Interviewer: The target is the Rap1a immunity protein domain-containing protein from Aestuariivirga litoralis, possibly just one domain of it: MSQSGVMTGADLLDICQPQTIDPVYRLKLSECTGYIIGVSDTFDCKNKALGFNWDSARFNNQQKLVATVIEWMHFHPNYLHYQASGLVASALAGTYPCPSSIAGQ

The starting binder is a nanobody, numbered sequentially like the target: QVQLVESGGGLVQAGGSLRLSCAASGRTSDITSMGWFRQAPGKEREFVAVVSLRTDNTDYAHSVKGRFTISRDNAKNTVYLQMNSLKPEDTAVYYCAVLLRLGFLRMKLYWGQGTQVTVSS

How does it sit?

Designer: Nothing here has been made or measured; all structures and binding effects are predictions. The nanobody lies against a mostly helical surface. Its S33, F37, F47, V50, L99 and L109 gather around the target's F75. In CDR2, R54 forms a salt bridge with the target's E71, while CDR3 reaches across the target's L29, V66, A67 and I70.

Interviewer: The opening round tries T32→N/L105→I. What happens?

Designer: The pair is predicted to be harmless, with no real gain, so the starting design remains the parent, the best so far. In CDR1, N32 hydrogen-bonds to the target's E71, and in CDR3, I105 reaches the target's C16, L29 and C32. However, the R54 salt bridge and a backbone hydrogen bond from the binder's M107 disappear, perhaps cancelling those gains.

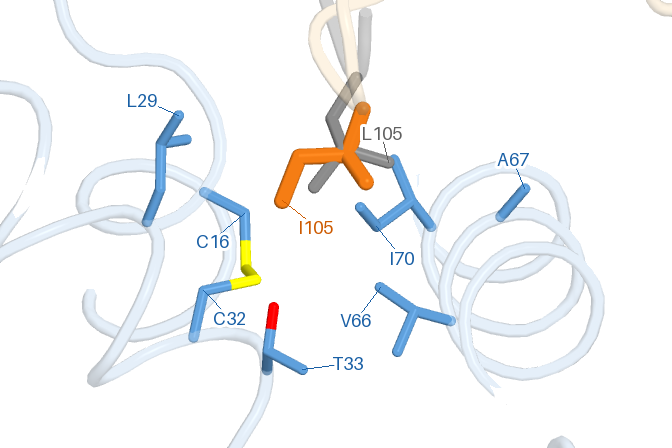
L105→I near the target's C16, L29, C32 and I70, with the old side chain gray, the new one orange and target residues blue. Each close-up shows one of several predicted models, with close polar atoms joined by dashes; the text goes by what most predictions agree on, which may be fewer bonds.

Interviewer: What about F104→G/L105→Y in CDR3?

Designer: This is predicted to be helpful and becomes the parent. G104 gives up phenylalanine's contacts with the target's L29 and Q63, while Y105 covers V66, A67 and I70, as leucine did. The contacts alone don't explain the gain. Glycine's flexibility might help the larger ring settle, but neither mutation can take sole credit.

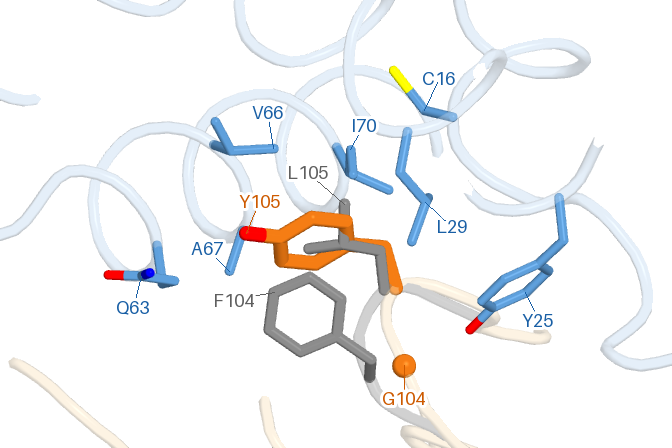
F104→G/L105→Y beside the target's L29, Q63, V66, A67 and I70.

Interviewer: And S33→A in CDR1?

Designer: The prediction is harmless but no better, so serine stays. Alanine rests against the target's F75 just as serine does, and the binder's T32 and S52 pick up hydrogen bonds to E71. The hydroxyl at 33 seems dispensable in this parent.

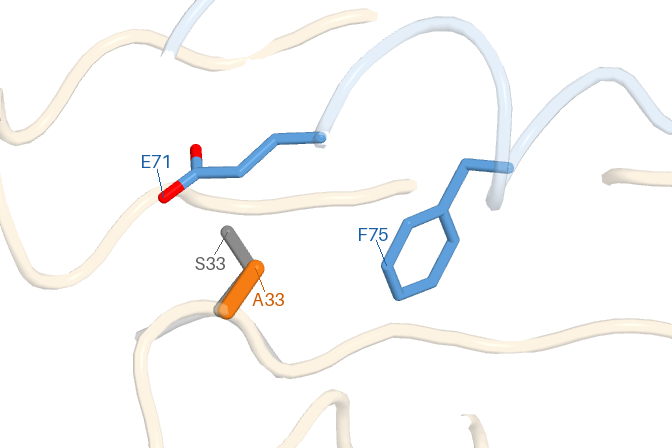
S33→A beside the target's E71 and F75.

Interviewer: How does Y105→D fare?

Designer: It is predicted to be very harmful. Tyrosine's packing against the target's V66, A67 and I70 vanishes, leaving aspartate touching only L29, and the binder's M107 stops packing against H74. A short, charged side chain probably covers this greasy patch poorly and is costly to strip of water.

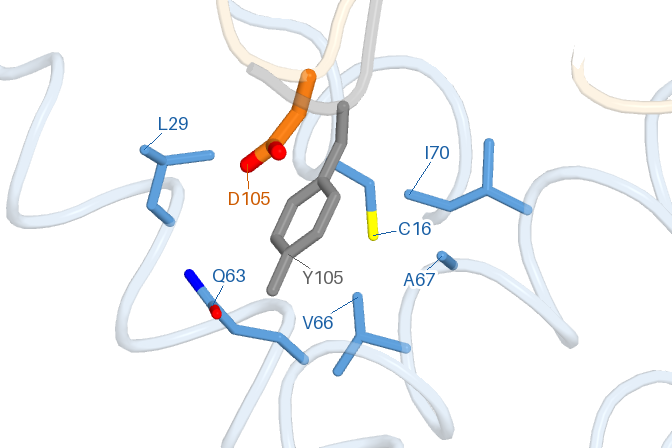
Y105→D near the target's L29, V66, A67 and I70.

Interviewer: What comes of L99→F/R106→K, both in CDR3?

Designer: Together they are predicted to be severely harmful. In the parent, L99 nestles against the target's E71, H74 and F75, and R106 lies along Q17 and Q19. The variant has no reliable placement on the target, so there are no new contacts to read. Crowding by phenylalanine is plausible, but lysine could contribute.

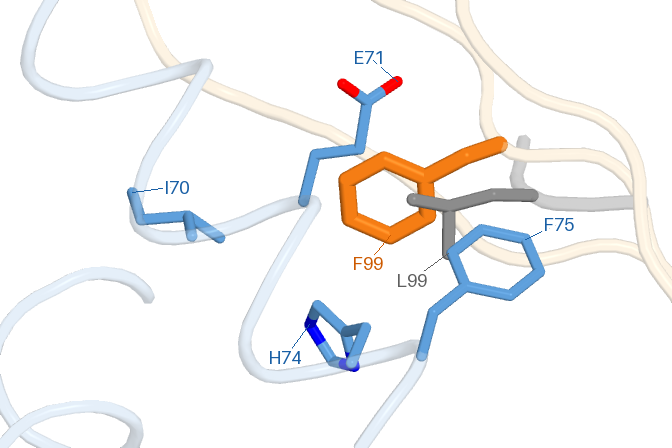
L99→F beside the target's I70, E71, H74 and F75.

Interviewer: What does T32→I/R101→H do?

Designer: It is predicted to be harmless, leaving the parent in place. Isoleucine only grazes the target's E71, as threonine did. In CDR3, R101 merely brushed A67, and histidine makes no lasting contact. Both positions seem peripheral here.

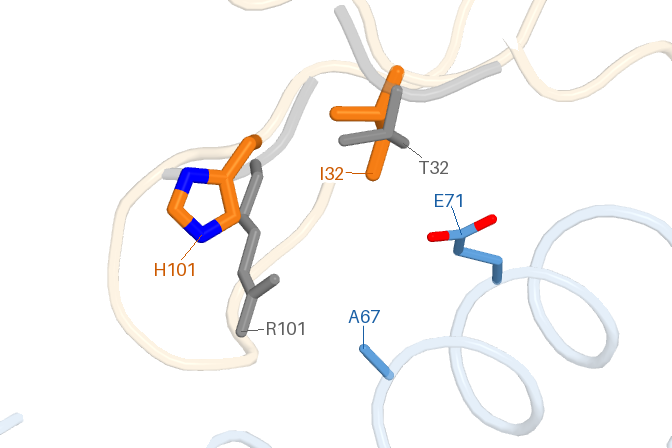
T32→I/R101→H near the target's A67 and E71.

Interviewer: And S52→Y in CDR2?

Designer: That mutation is predicted to be helpful, and it is carried forward. Serine scarcely reached the target's E71, whereas tyrosine packs against both E71 and W72. The binder's T32 also settles against E71. The ring likely fills space that serine left empty, with tryptophan as a suitable aromatic partner.

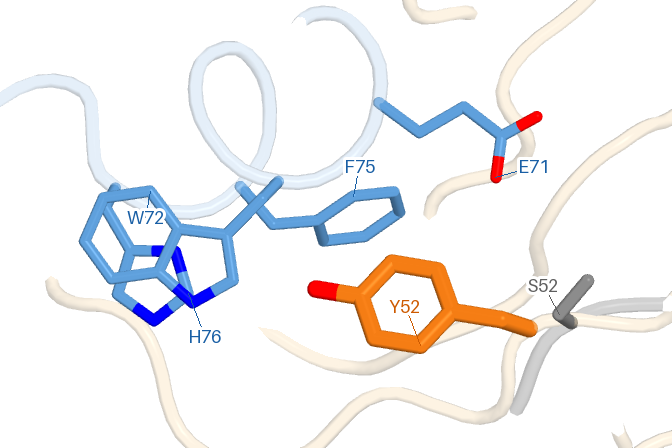
S52→Y beside the target's E71, W72, F75 and H76.

Interviewer: What happens with L99→F/R106→P?

Designer: The predicted effect is strongly harmful. F99 keeps the target's E71 and H74 but loses F75, and proline hardly touches Q17, where arginine packed. The binder's Y105 also lets go of A67 and I70, and new CDR1 hydrogen bonds to E71 don't compensate. Both variants with F99 do badly, which casts suspicion on it, although each also replaces R106 and proline may distort the loop.

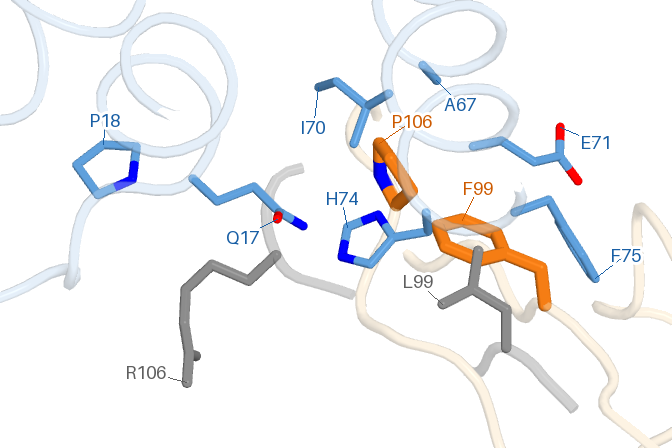
L99→F/R106→P near the target's Q17, E71, H74 and F75.

Interviewer: How about Y52→D/Y105→I?

Designer: Very harmful, according to the prediction. D52 replaces the ring's packing with a negative charge close to the target's E71, which probably repels it. I105 retains V66, A67 and I70, trades Q63 for L29 and gains a backbone hydrogen bond to Q17, while the binder's R106 loses Q17. Aspartate is the likelier culprit, though both rings go at once.

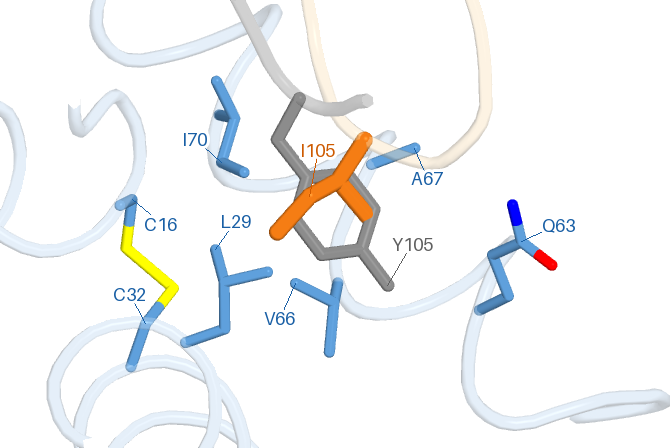
Y105→I near the target's L29, Q63, V66, A67 and I70.

Interviewer: What about T32→H/Y52→K?

Designer: This pair is predicted to be harmful. Histidine packs against the target's E71, like threonine. Lysine forms a salt bridge with E71 and a hydrogen bond to T68, but W72 is abandoned. Elsewhere, the binder's S33 loses F75, Y105 loses A67, and N57 loses its hydrogen bond to the backbone of T95. Complementary charge apparently doesn't make up for the lost fit.

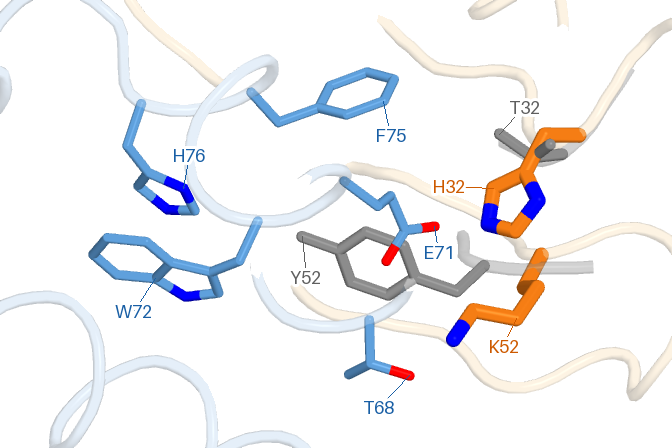
T32→H/Y52→K near the target's T68, E71 and W72.

Interviewer: And R101→K alone?

Designer: It is predicted to be harmless, without improving on the parent. Arginine's faint touch on the target's A67 disappears and lysine finds no regular partner, which again suggests that this side chain contributes little.

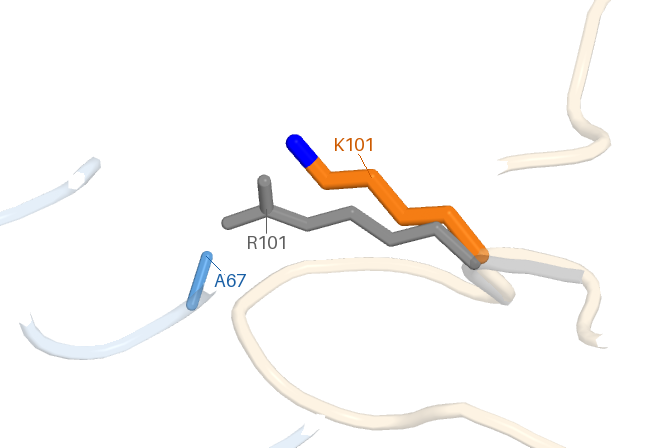
R101→K near the target's A67.

Interviewer: How does Y52→K/Y105→L turn out?

Designer: The prediction is markedly harmful. This time lysine only skims the target's T68, E71 and T95, with no salt bridge. Leucine holds V66, A67 and I70 but misses Q63. The binder's T32 loses its packing on E71, and N57 its hydrogen bond to T95. Both tyrosines are gone, so the loss can't be divided between them.

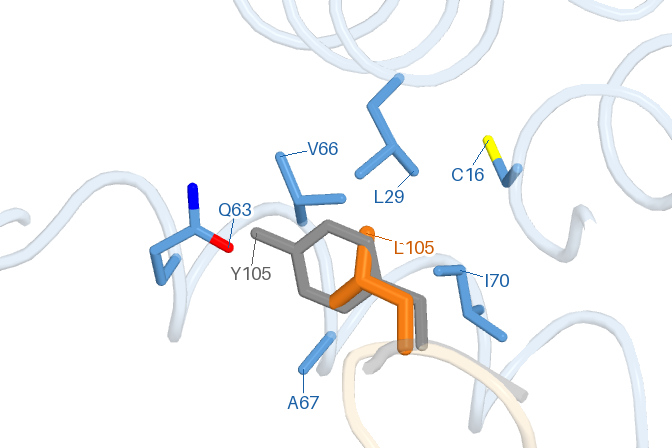
Y105→L near the target's Q63, V66, A67 and I70.

Interviewer: What does T55→I/N57→Q do in CDR2?

Designer: It is predicted to be helpful, giving a new parent. T55 had no consistent contact, but isoleucine packs against the target's K64, T95 and Y96, and its backbone hydrogen-bonds to R58. Q57 exchanges asparagine's bond to the T95 backbone for one to R58, and packs against T95 and P97. The binder's Y52 now reaches T95, while T32 and S33 hydrogen-bond to E71. Together, a greasier side chain and a longer amide appear to widen the interface.

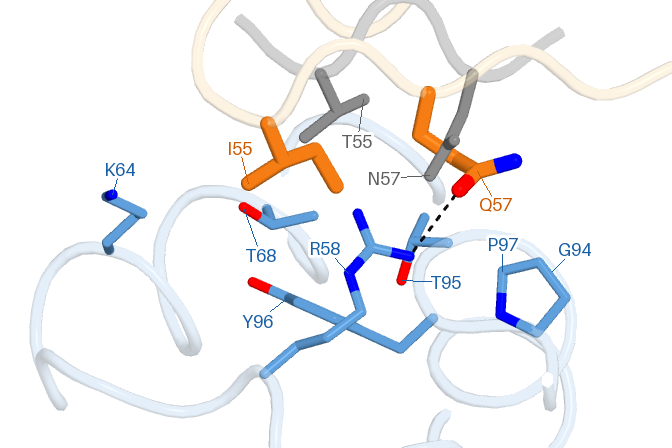
T55→I/N57→Q near the target's R58, K64, T95, Y96 and P97.

Interviewer: And S33→Y/Q57→F?

Designer: That combination is predicted to be severely harmful, and no dependable bound arrangement emerges. In the parent, S33 bonds to the target's E71 and touches F75, while Q57 bonds to R58. Tyrosine adds considerable bulk and phenylalanine lacks the amide, so this round alone can't separate them.

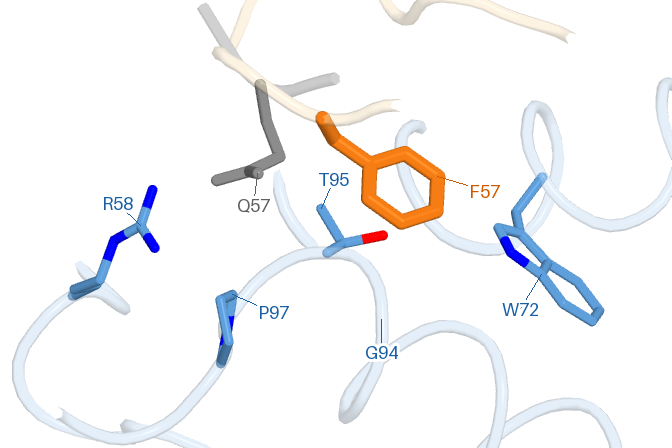
Q57→F near the target's R58, T95 and P97.

Interviewer: What about S33→Y by itself?

Designer: It too is predicted to be severely harmful, again without a trustworthy placement. Since alanine was tolerated earlier, the space beside the target's E71 and F75 probably fits only a small side chain. This mutation suffices to explain the previous round, leaving the effect of Q57→F unknown.

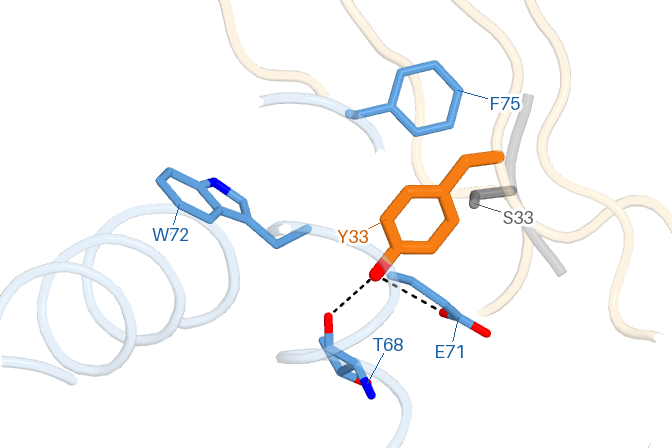
S33→Y beside the target's E71, W72 and F75.

Interviewer: What follows from T32→K/Q57→G?

Designer: The predicted result is harmful. K32 still packs against the target's E71, but loses threonine's hydrogen bond and forms no salt bridge. Glycine surrenders glutamine's contacts with R58, T95 and P97. The binder's R54 gains contact with K64, evidently too little to offset the two mutations.

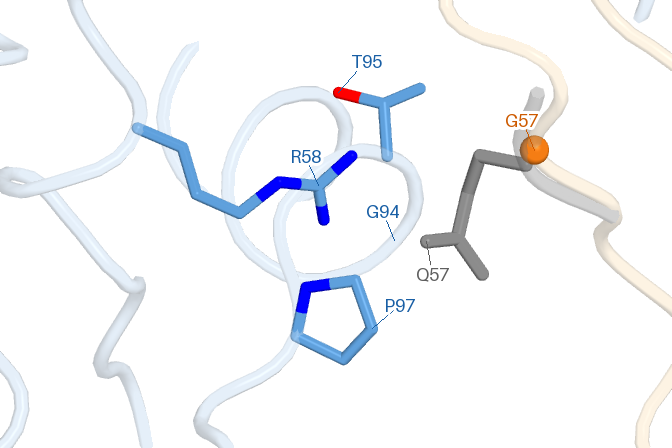
Q57→G near the target's R58, T95 and P97.

Interviewer: And G35→Y in CDR1?

Designer: It is predicted to be very harmful, with no credible model of the complex. Glycine lies just within reach of the target's F75, amid the binder residues surrounding that ring. Tyrosine may take up the room F75 needs.

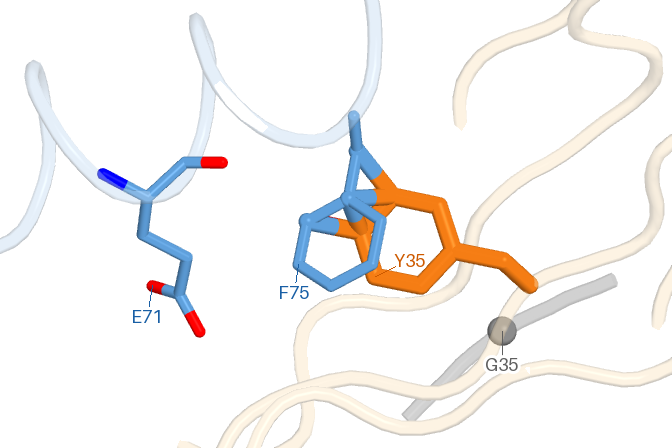
G35→Y near the target's E71 and F75.

Interviewer: Which design comes out best overall?

Designer: The one carrying S52→Y/T55→I/N57→Q/F104→G/L105→Y. It is predicted to bind far better than the start, with a confidently modelled interface. Its sequence is: QVQLVESGGGLVQAGGSLRLSCAASGRTSDITSMGWFRQAPGKEREFVAVVYLRIDQTDYAHSVKGRFTISRDNAKNTVYLQMNSLKPEDTAVYYCAVLLRLGGYRMKLYWGQGTQVTVSS

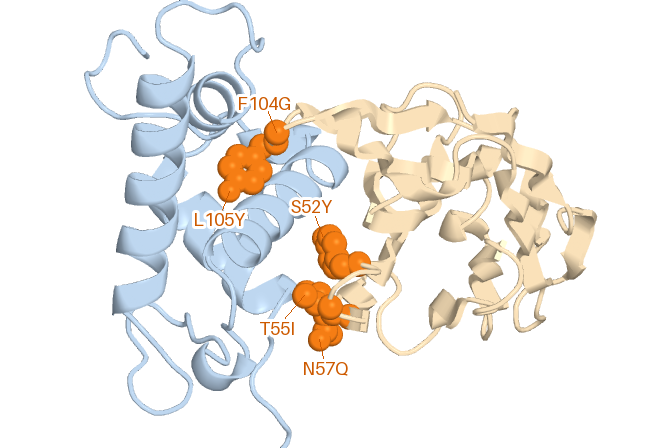
The final complex, with the target pale blue, the binder pale orange and side chains that differ from the start as orange spheres.

Interviewer: So what does this target want from a binder?

Designer: The predictions favor a hydrophobic cradle for the target's F75, built from the binder's F37, F47, V50, L99 and L109, with small residues at 33 and 35. They favor tyrosine at 52 against the target's E71 and W72, and tyrosine at 105, paired with glycine at 104, over V66, A67 and I70. Isoleucine at 55 with glutamine at 57 extends the interface to the target's R58 and T95 through P97, while the binder's M107 holds Q17 and H74 through backbone hydrogen bonds. Position 101 looks permissive.

The predictions argue against bulk at 33 or 35 and aspartate at 105. Less certainly, because those mutations came in pairs, they discourage either charge at 52, glycine at 57 and replacing L99 and R106 together.